# Substitutions in a nanobody against a Xanthomonadaceae phage-related protein

The target was a phage-related protein from Xanthomonadaceae, possibly just one domain of it.

Target sequence: MSADAIFADAAVDLFAEQGVPATVRRGKDAPVAVTIIVQRNQERLGNYGVAVSCVDTVAFLVAAWTPQSGDVVVWTDLLGTHTRKVDGLPANDGFVATAVLHG

Starting nanobody, numbered sequentially along the chain: QVQLQESGGGLVQAGGSLRLSCAASGITEYIAFMAWYRQTPGKQRERIAIIVNPGLIHYVDSVKGRFTISRDDAKNTMYLQMNSLIPEDTAVYYCNLALFEDDGTPEFWGRGTQVTVSS

Modelled complex:
Amino acid sequence: MSADAIFADAAVDLFAEQGVPATVRRGKDAPVAVTIIVQRNQERLGNYGVAVSCVDTVAFLVAAWTPQSGDVVVWTDLLGTHTRKVDGLPANDGFVATAVLHG
Amino acid sequence: QVQLQESGGGLVQAGGSLRLSCAASGITEYIAFMAWYRQTPGKQRERIAIIVNPGLIHYVDSVKGRFTISRDDAKNTMYLQMNSLIPEDTAVYYCNLALFEDDGTPEFWGRGTQVTVSS
């Protein structure tokens, strides 16, 4: 089994364990059903290691969706229904893409 | 105007079954999700099932294996099949959906339908 296959399997397992159902839409295209992982209040560090902001992030399996700035993500949890836009350039390791959400 | 109407509630003995329906009208945009909630007096409304599409459904643990959510997109109707009912399932059940609109993702709610499970 190649290293890429091992990482892909691990990513699928992570999303099966921790993911929540969501819908993502780009522009006026038909929405796409996806599983996401949301992380709240993640520190972003600037130069010299000083915290410059806290952000919420959403992660996608790249095989299912590769996020772009402006994508609208909708999900629900115990805190209610959330509608958020992807902001900026996602981090993407080829298996999982992680996007910052607009505040 | 988007409207949601639940039906199929009623009184049933423990161990019985009911099928709830939620008919949606006035839908002119894509549906982001549909969901069933329930509420007992004095408690917050809780989401018990959500459907994005037939392959992406989630239930809370208390109803897994007993309840089944489904959609008929041709009729814009959602269903909740409730089997093996217990008195703790007694609640008002609400239909919920969210739409993708140009200026947001508004949510809509039905008026609710009472389900009462007697021992």
């Amino acid at each position: 089994m190649s290293a890429d296959a091992i990482f892909a399997d691990a990513a699928v397992d992570l999303f099966a364990e921790q993911g929540v159902p969501a819908t993502v839409r780009r522009g006026k295209d038909a929405p796409v059903a996806v599983t996401i992982i949301v992380q709240r209040n993640q520190e972003r560090l600037g130069n010299y290691g000083v915290a410059v902001s806290c952000v919420d992030t959403v992660a996608f399996l790249v095989a299912a969706w590769t996020p772009q700035s402006g994508d609208v993500v909708v999900w629900t949890d115990l805190l209610g229904t959330h509608t958020r836009k992807v902001d900026g350039l996602p981090a993407n390791d080829g298996f999982v893409a992680t996007a910052v959400l607009h505040g | 105007q988007v409207q949601l109407q639940e039906s199929g509630g009623g009184l049933v003995q423990a161990g019985g079954s009911l099928r709830l329906s939620c008919a949606a009208s006035g839908i002119t945009e894509y549906i982001a999700f549909m969901a069933w909630y329930r509420q007992t007096p004095g408690k917050q409304r809780e989401r018990i099932a959500i459907i994005v599409n037939p392959g992406l459904i989630h239930y809370v643990d208390s109803v897994k294996g007993r309840f089944t959510i489904s959609r008929d997109d041709a009729k814009n109707t959602m269903y909740l099949q409730m089997n093996s009912l217990i008195p703790e399932d007694t609640a008002v059940y609400y239909c919920n959906l969210a739409l993708f609109e140009d200026d947001g993702t508004p949510e809509f709610w039905g008026r609710g339908t009472q389900v009462t499970v007697s021992s």

All structures and binding outcomes here were computed, with no laboratory measurements behind them.

## Trial 1

Serine went in place of the binder's CDR2 residue Asn53, which only grazed the target's Ala33. This rendered the binder stickier in the prediction, and the variant became the incumbent. Serine also just grazed that alanine, but the binder's Ala32 gained packing against the target's Val74. The smaller residue may have let the neighboring loops settle closer.

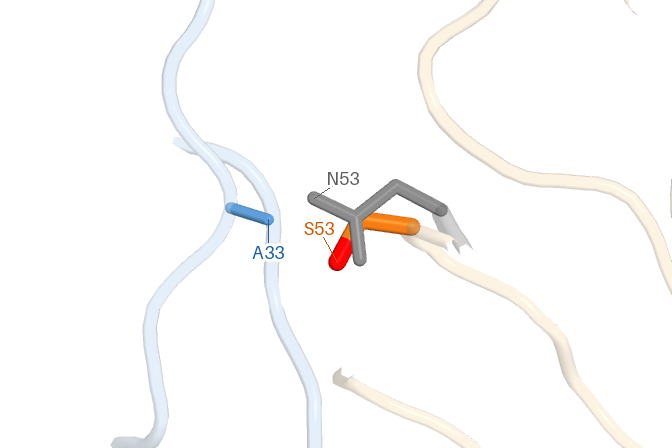
Serine in place of Asn53 near the target's Ala33, with the old side chain gray, the new one orange and target residues blue. Only one of the repeated predictions is pictured each time, with dashes for its possible hydrogen bonds; the text counts only contacts that most of the models share.

## Trial 2

CDR3 received asparagine in place of Asp102 and arginine in place of Glu107. The aspartate had brushed the target's Lys28, while the glutamate had packed against and hydrogen-bonded to its Thr81. This binder was expected to bind far less avidly than the incumbent. No reliable binding pose emerged. Shifting the loop toward positive charge may have suited a surface bearing lysine and arginine poorly, though neither substitution could be blamed individually.

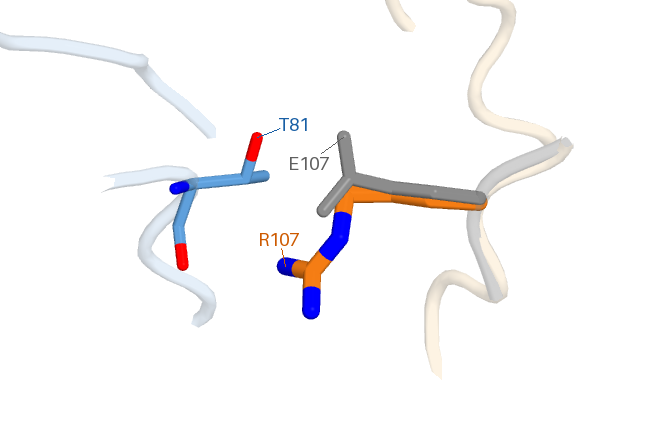
Arginine in place of Glu107 by the target's Thr81, overlaid on the incumbent's pose.

## Trial 3

Methionine went in place of Leu56 in CDR2, and valine in place of Phe100 in CDR3. The leucine had rested on the target's Pro21, Ala33 and Val34, and the phenylalanine on its Thr23, Arg25, Pro31 and Val74. With both in place, the binder underperformed the incumbent in the prediction. Methionine kept leucine's partners and added Thr35, and the binder's Glu101 gained a backbone hydrogen bond to the target's Arg25. Valine, however, lost Thr23 and Val74, suggesting it was too short to span the patch.

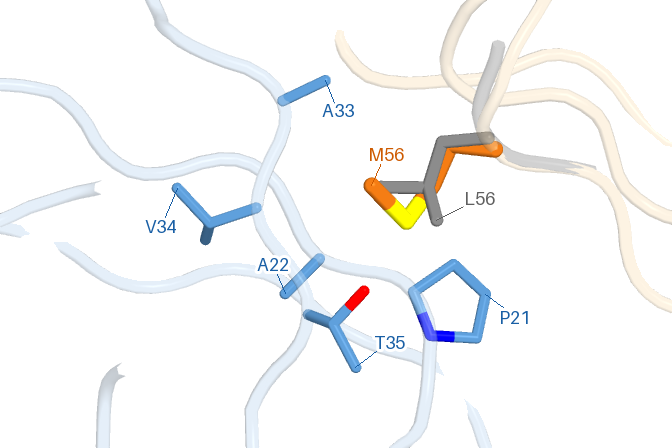
Methionine in place of Leu56, with the target's Pro21, Ala22, Ala33, Val34 and Thr35.

## Trial 4

Serine went in place of CDR3's Thr105, which packed on the target's Val74 and Thr83 and hydrogen-bonded to the latter. Predicted engagement with the target remained about steady, and the incumbent stayed. Serine lost the Thr83 packing but kept the other interactions and added a backbone hydrogen bond to Thr83. The binder's Asp102 also formed a salt bridge with the target's Arg25. These gains may have offset the missing methyl group.

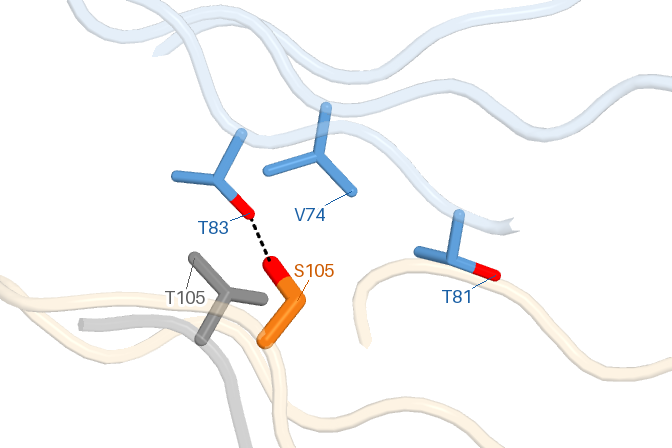
Serine in place of Thr105, with the target's Val74, Thr81 and Thr83.

## Trial 5

Arginine went in place of Tyr30 in CDR1, which lay against the target's Arg25, Ala30 and Pro31. Predicted binding worsened sharply. The variant could not be placed on the target with confidence. Aromatic rings pack well against proline and arginine, so the likely cost was losing that flat surface, perhaps compounded by repulsion from Arg25.

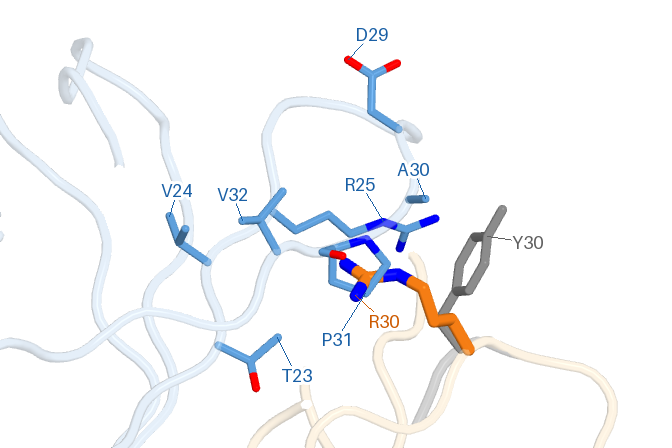
Arginine in place of Tyr30, overlaid on the incumbent's pose near the target's Arg25, Ala30 and Pro31.

## Trial 6

Asparagine went in place of the binder's Thr105, which touched the target's Val74 and hydrogen-bonded to its Thr83. The modelled binder became less sticky. Asparagine still packed on Thr83 but lost both the hydrogen bond and Val74. Its amide apparently could not stand in for the compact hydroxyl that threonine and serine share.

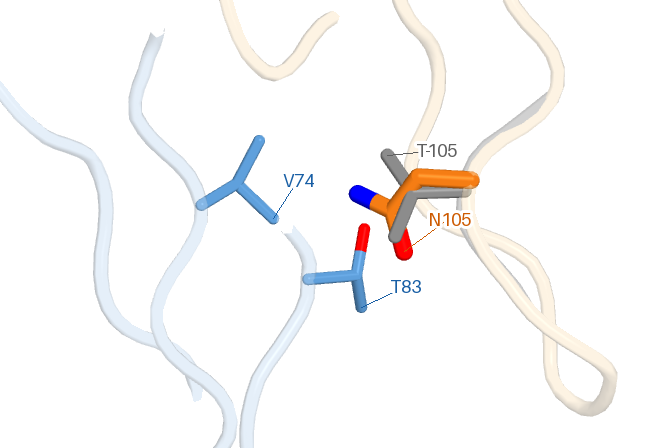
Asparagine in place of Thr105, with the target's Val74 and Thr83.

## Trial 7

Asparagine went in place of the binder's Glu107, which packed against and hydrogen-bonded to the target's Thr81. This binder was expected to bind less avidly than the incumbent. The hydrogen bond survived, but the packing did not. Glutamate's longer reach, its negative charge or both probably mattered.

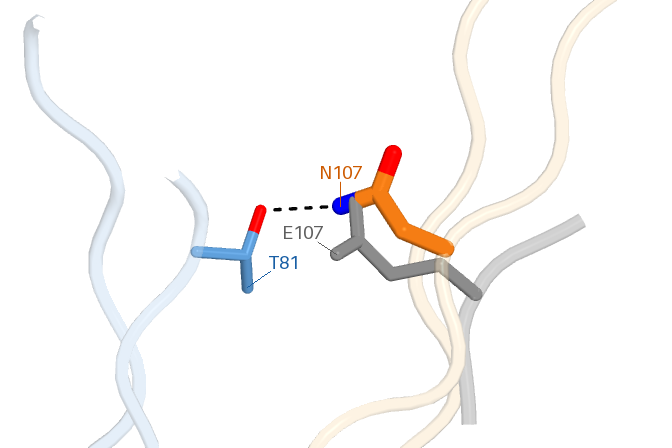
Asparagine in place of Glu107 beside the target's Thr81.

## Trial 8

Histidine went in place of the binder's Tyr30, the ring covering the target's Arg25, Ala30 and Pro31. With it in place, the binder was predicted to underperform the incumbent. Histidine held on to Ala30 and Pro31 but missed Arg25. A smaller, more polar ring seemed to do only part of tyrosine's job.

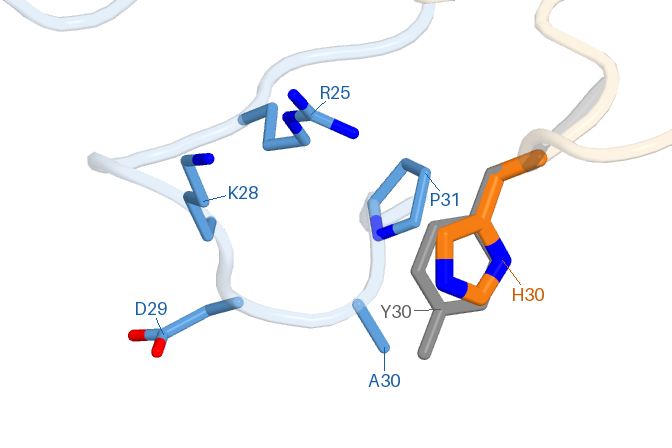
Histidine in place of Tyr30, with the target's Arg25, Lys28, Asp29, Ala30 and Pro31.

## Trial 9

The binder received glutamate in place of Tyr30 and isoleucine in place of Phe100. Both rings had packed on the target's Arg25 and Pro31, with tyrosine also reaching Ala30, and phenylalanine Thr23 and Val74. Predicted engagement faded drastically. No trustworthy pose remained to inspect, but removing both rings from a shared patch plausibly left it without an anchor.

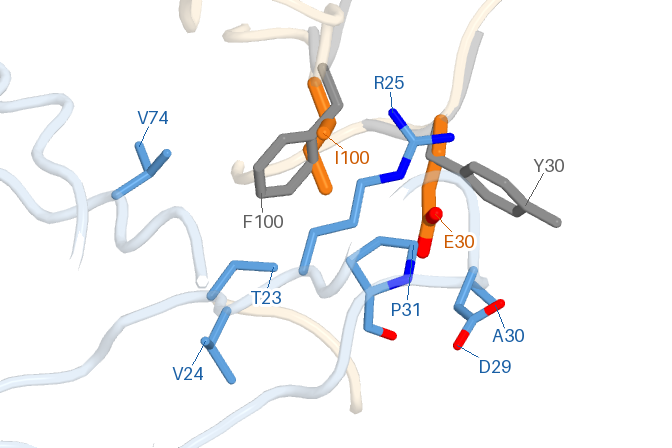
Glutamate in place of Tyr30 and isoleucine in place of Phe100, overlaid on the incumbent's pose near the target's Thr23, Arg25, Pro31 and Val74.

## Trial 10

CDR3 received leucine in place of Phe100 and histidine in place of Thr105. The phenylalanine had stretched from the target's Arg25 and Pro31 to Thr23 and Val74, and the threonine had sat on Val74 and Thr83. Computed binding worsened.

Leucine kept phenylalanine's partners. Histidine packed on the target's Thr81 and His82 and hydrogen-bonded to Thr81 and Thr83, while the binder's Ile50 reached Pro21 and its Asp102 paired with Arg25. Yet both position 105 and the binder's Phe33 lost Val74. That hydrophobic packing may have been worth more than the additions.

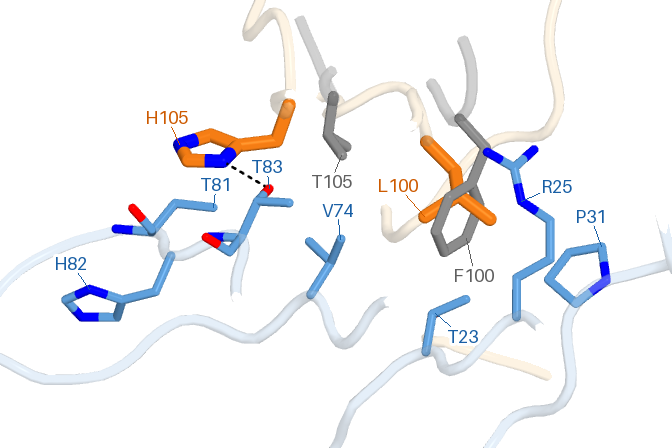
Leucine in place of Phe100 and histidine in place of Thr105, with target residues including Pro31, Val74, Thr81, His82 and Thr83.

## Trial 11

Glutamate went in place of CDR2's His58, which packed on the target's Val20 and Pro21. This rendered the modelled binder stickier, and the variant became the incumbent. Glutamate touched only Pro21 and made no salt bridge, so the contacts did not explain the gain.

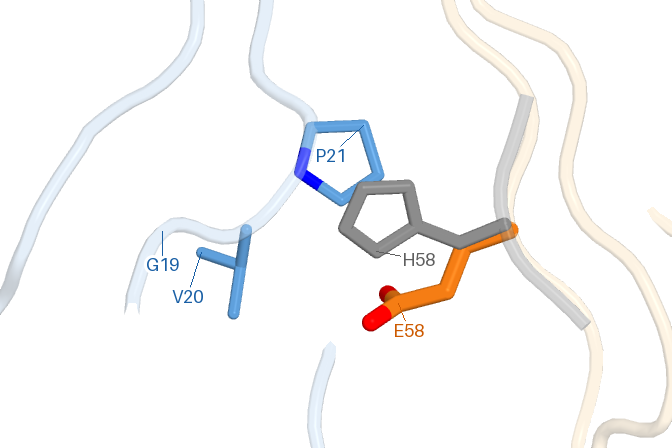
Glutamate in place of His58, with the target's Gly19, Val20 and Pro21.

## Trial 12

The binder received serine in place of Leu56 and leucine in place of Phe100. The old leucine had covered the target's Pro21, Ala33 and Val34, and the phenylalanine its Thr23, Arg25, Pro31, Val72 and Val74. This binder was expected to bind less avidly than the incumbent. Serine merely skimmed its patch, the new leucine kept only Thr23 and Pro31, and the binder's Ala32 lost the target's Val74. Thinner hydrophobic packing at both sites was the likely cause.

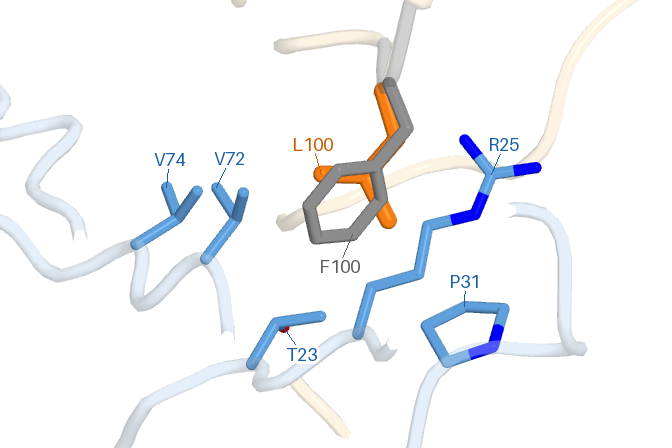
Leucine in place of Phe100, with the target's Thr23, Arg25, Pro31, Val72 and Val74.

## Trial 13

Tyrosine went in place of Ile31 in CDR1, and phenylalanine in place of Ser53 in CDR2. The old residues had only brushed the target's Pro31 and Ala33, respectively. With both in place, the binder was predicted to underperform the incumbent badly. Tyrosine hardly touched the target, while phenylalanine made a backbone-to-backbone hydrogen bond with Ala33. The binder's Val52 and Pro54 gained packing on the target's Thr23 and Ala33. Nothing in these contacts explained the drop, though the bulky rings may have strained the loops.

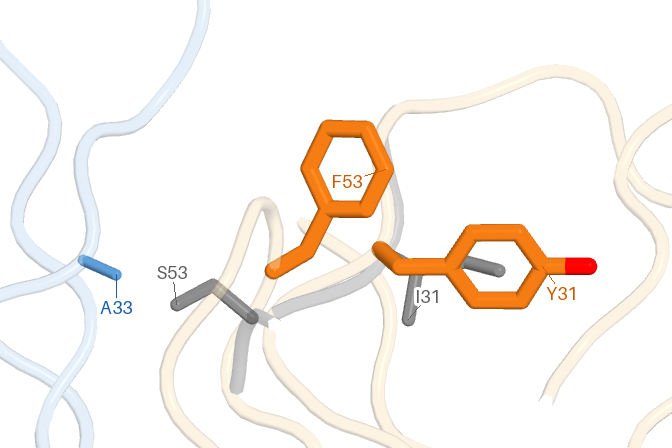
Phenylalanine in place of Ser53 and tyrosine in place of Ile31, with the target's Ala33.

## Trial 14

Glycine went in place of the binder's Asp102, which in the incumbent formed a salt bridge with the target's Lys28. Predicted engagement intensified, and this variant took over as incumbent. Glycine made no lasting contact, but its neighbor Asp103 now packed against the target's Lys85 and formed a salt bridge with it. Glycine's backbone freedom probably let CDR3 trade one charge pair for a better-placed one.

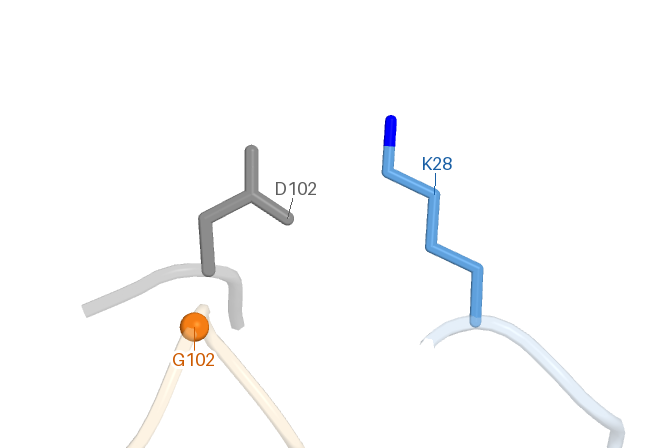
Glycine in place of Asp102, with the target's Lys28.

## Trial 15

Tryptophan went in place of Phe33 in CDR1, and serine in place of Thr105 in CDR3. Both old residues had packed on the target's Val74, with phenylalanine also touching Thr76 and Thr81, and threonine hydrogen-bonding to Thr83. Computed binding worsened severely. No dependable pose was found. Reshaping two side chains that met the same valine may have disrupted the fit.

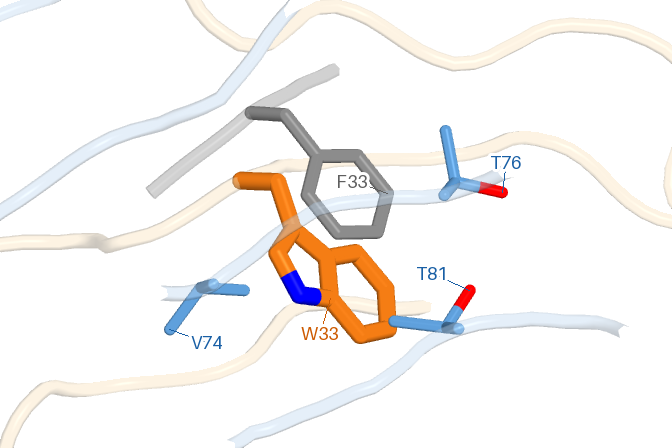
Tryptophan in place of Phe33, with the target's Val74, Thr76 and Thr81.

## Trial 16

Serine alone went in place of Thr105, now in a binder carrying Glu58 and Gly102. Threonine still packed on the target's Val74 and Thr83 and hydrogen-bonded to Thr83. The substitution rendered the modelled binder less sticky. Serine preserved those interactions, and the binder's Phe100 even gained the target's Val24, so the contacts offered no explanation. Unlike in trial 4, there was no Asp102 to compensate, and the glycine-containing loop may have depended more on threonine's rigidity.

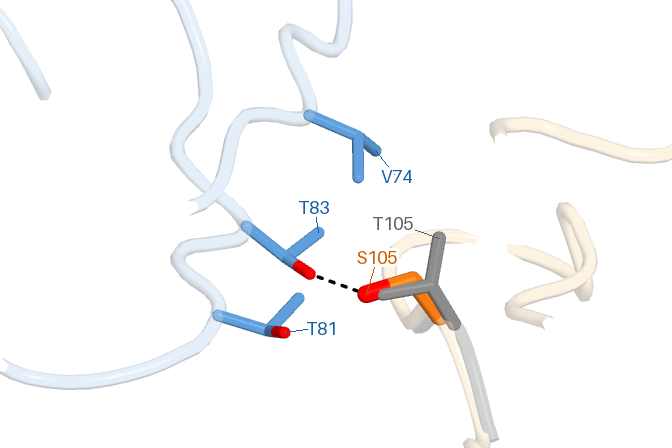
Serine in place of Thr105, with the target's Val74, Thr81 and Thr83.

## Trial 17

Aspartate went in place of the binder's Tyr30, which rested on the target's Arg25, Ala30 and Pro31. This binder was expected to bind less avidly than the incumbent. Aspartate formed a salt bridge with Arg25 but gave up Ala30 and Pro31, and the binder's Ala32 lost the target's Val74. As with the other replacements here, tyrosine's broad packing seemed hard to replace, even with a complementary charge.

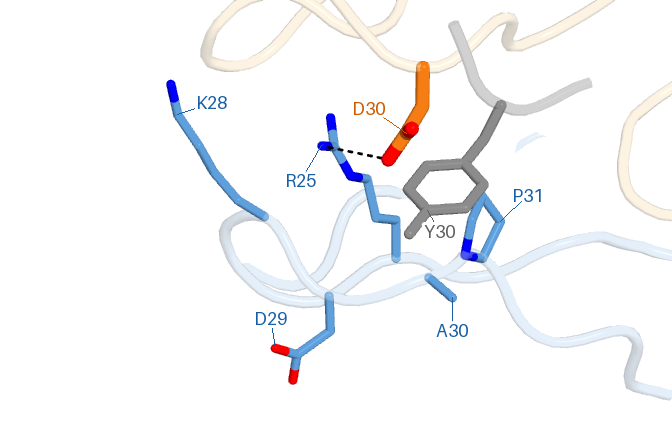
Aspartate in place of Tyr30, with the target's Arg25, Lys28, Asp29, Ala30 and Pro31.

## Trial 18

CDR3 received valine in place of Ala98 and aspartate in place of Pro106, neither of which had made steady contact with the target. With both in place, the binder outperformed the incumbent in the prediction and replaced it. Valine packed on the target's Thr81, while the binder's Glu107 lost its packing there but kept its hydrogen bond. The binder's Phe33 also reached the target's Trp75. Aspartate remained out of contact. Valine may have filled a gap, or losing proline may have relaxed the loop, and the two effects could not be separated.

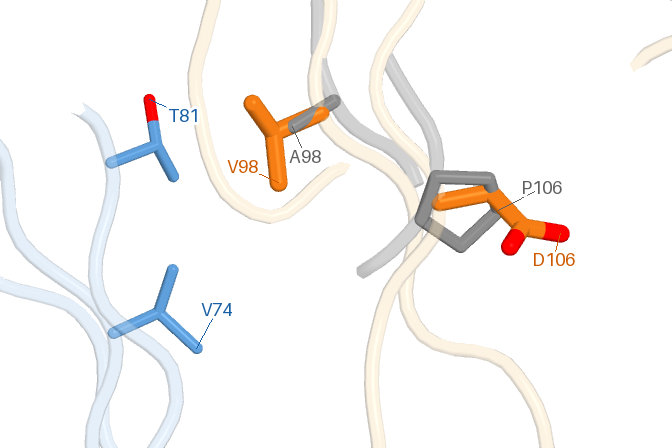
Valine in place of Ala98 and aspartate in place of Pro106, with the target's Val74 and Thr81.

## Trial 19

Tryptophan alone went in place of the binder's Phe33, which packed on the target's Val74, Trp75, Thr76 and Thr81. Predicted engagement remained about steady, so the incumbent stayed. Tryptophan kept the same partners. The binder's Ala32 shifted its packing from the target's Val74 to Thr23, and its Val52 lost Pro21. The larger ring apparently fit without adding anything, so the drop in trial 15 probably involved the accompanying serine or the different CDR3.

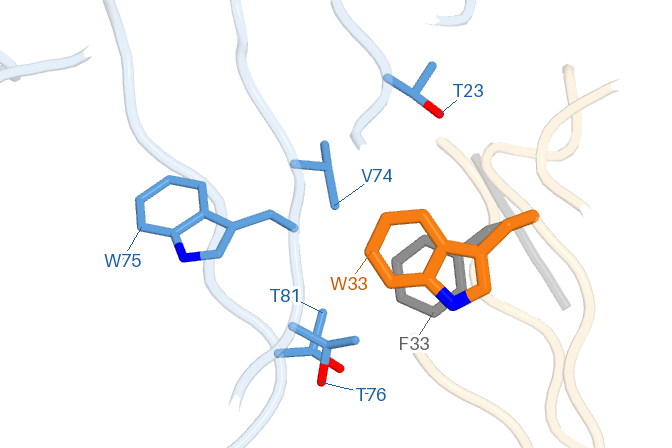
Tryptophan in place of Phe33, with the target's Thr23, Val74, Trp75, Thr76 and Thr81.

## What the predictions favored for this target

The best design came from trial 18 and carried Ser53, Glu58, Val98, Gly102 and Asp106. It was predicted to bind far better than the starting nanobody, with a confidently modelled interface.

Final sequence: QVQLQESGGGLVQAGGSLRLSCAASGITEYIAFMAWYRQTPGKQRERIAIIVSPGLIEYVDSVKGRFTISRDDAKNTMYLQMNSLIPEDTAVYYCNLVLFEGDGTDEFWGRGTQVTVSS

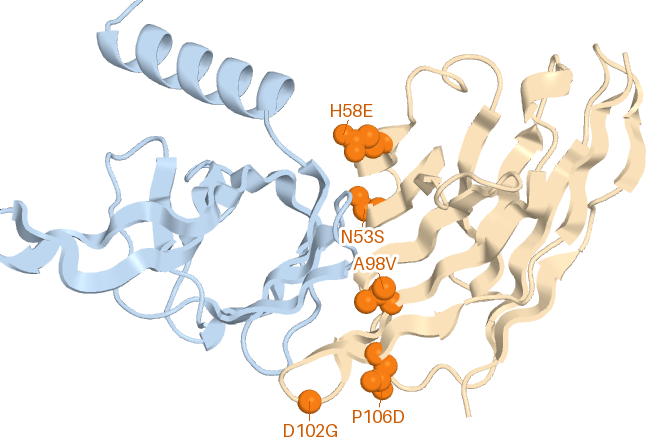
The final complex, with the target pale blue, the binder pale orange and side chains that differ from the start as orange spheres.

The predictions favored aromatic and hydrophobic cover across the target's strands and an adjoining loop. The binder's Tyr30 and Phe100 shared the target's Arg25 and Pro31, although Phe100 was only ever changed alongside another residue. A large aromatic at binder position 33 covered the target's Val74 through Thr76 and Thr81, with Val98 also on Thr81. The binder's Val52 and Leu56 supplied aliphatic packing on the target's Pro21 and Ala33.

Among polar contacts, the favored design kept threonine at 105 for the target's Val74 and Thr83, glutamate at 107 for Thr81, and Asp103 for Lys85, apparently helped by glycine at 102. Its Ala32 backbone and framework Arg47 hydrogen-bonded to the target's Thr23 and Thr76, but neither position was varied. Serine suited binder position 53, and glutamate position 58.

The predictions argued against replacing Tyr30, shrinking Phe100, swapping Glu107 or Thr105, and adding bulky rings at 31 and 53 together. Above all, they discouraged giving up broad packing for an extra hydrogen bond or salt bridge.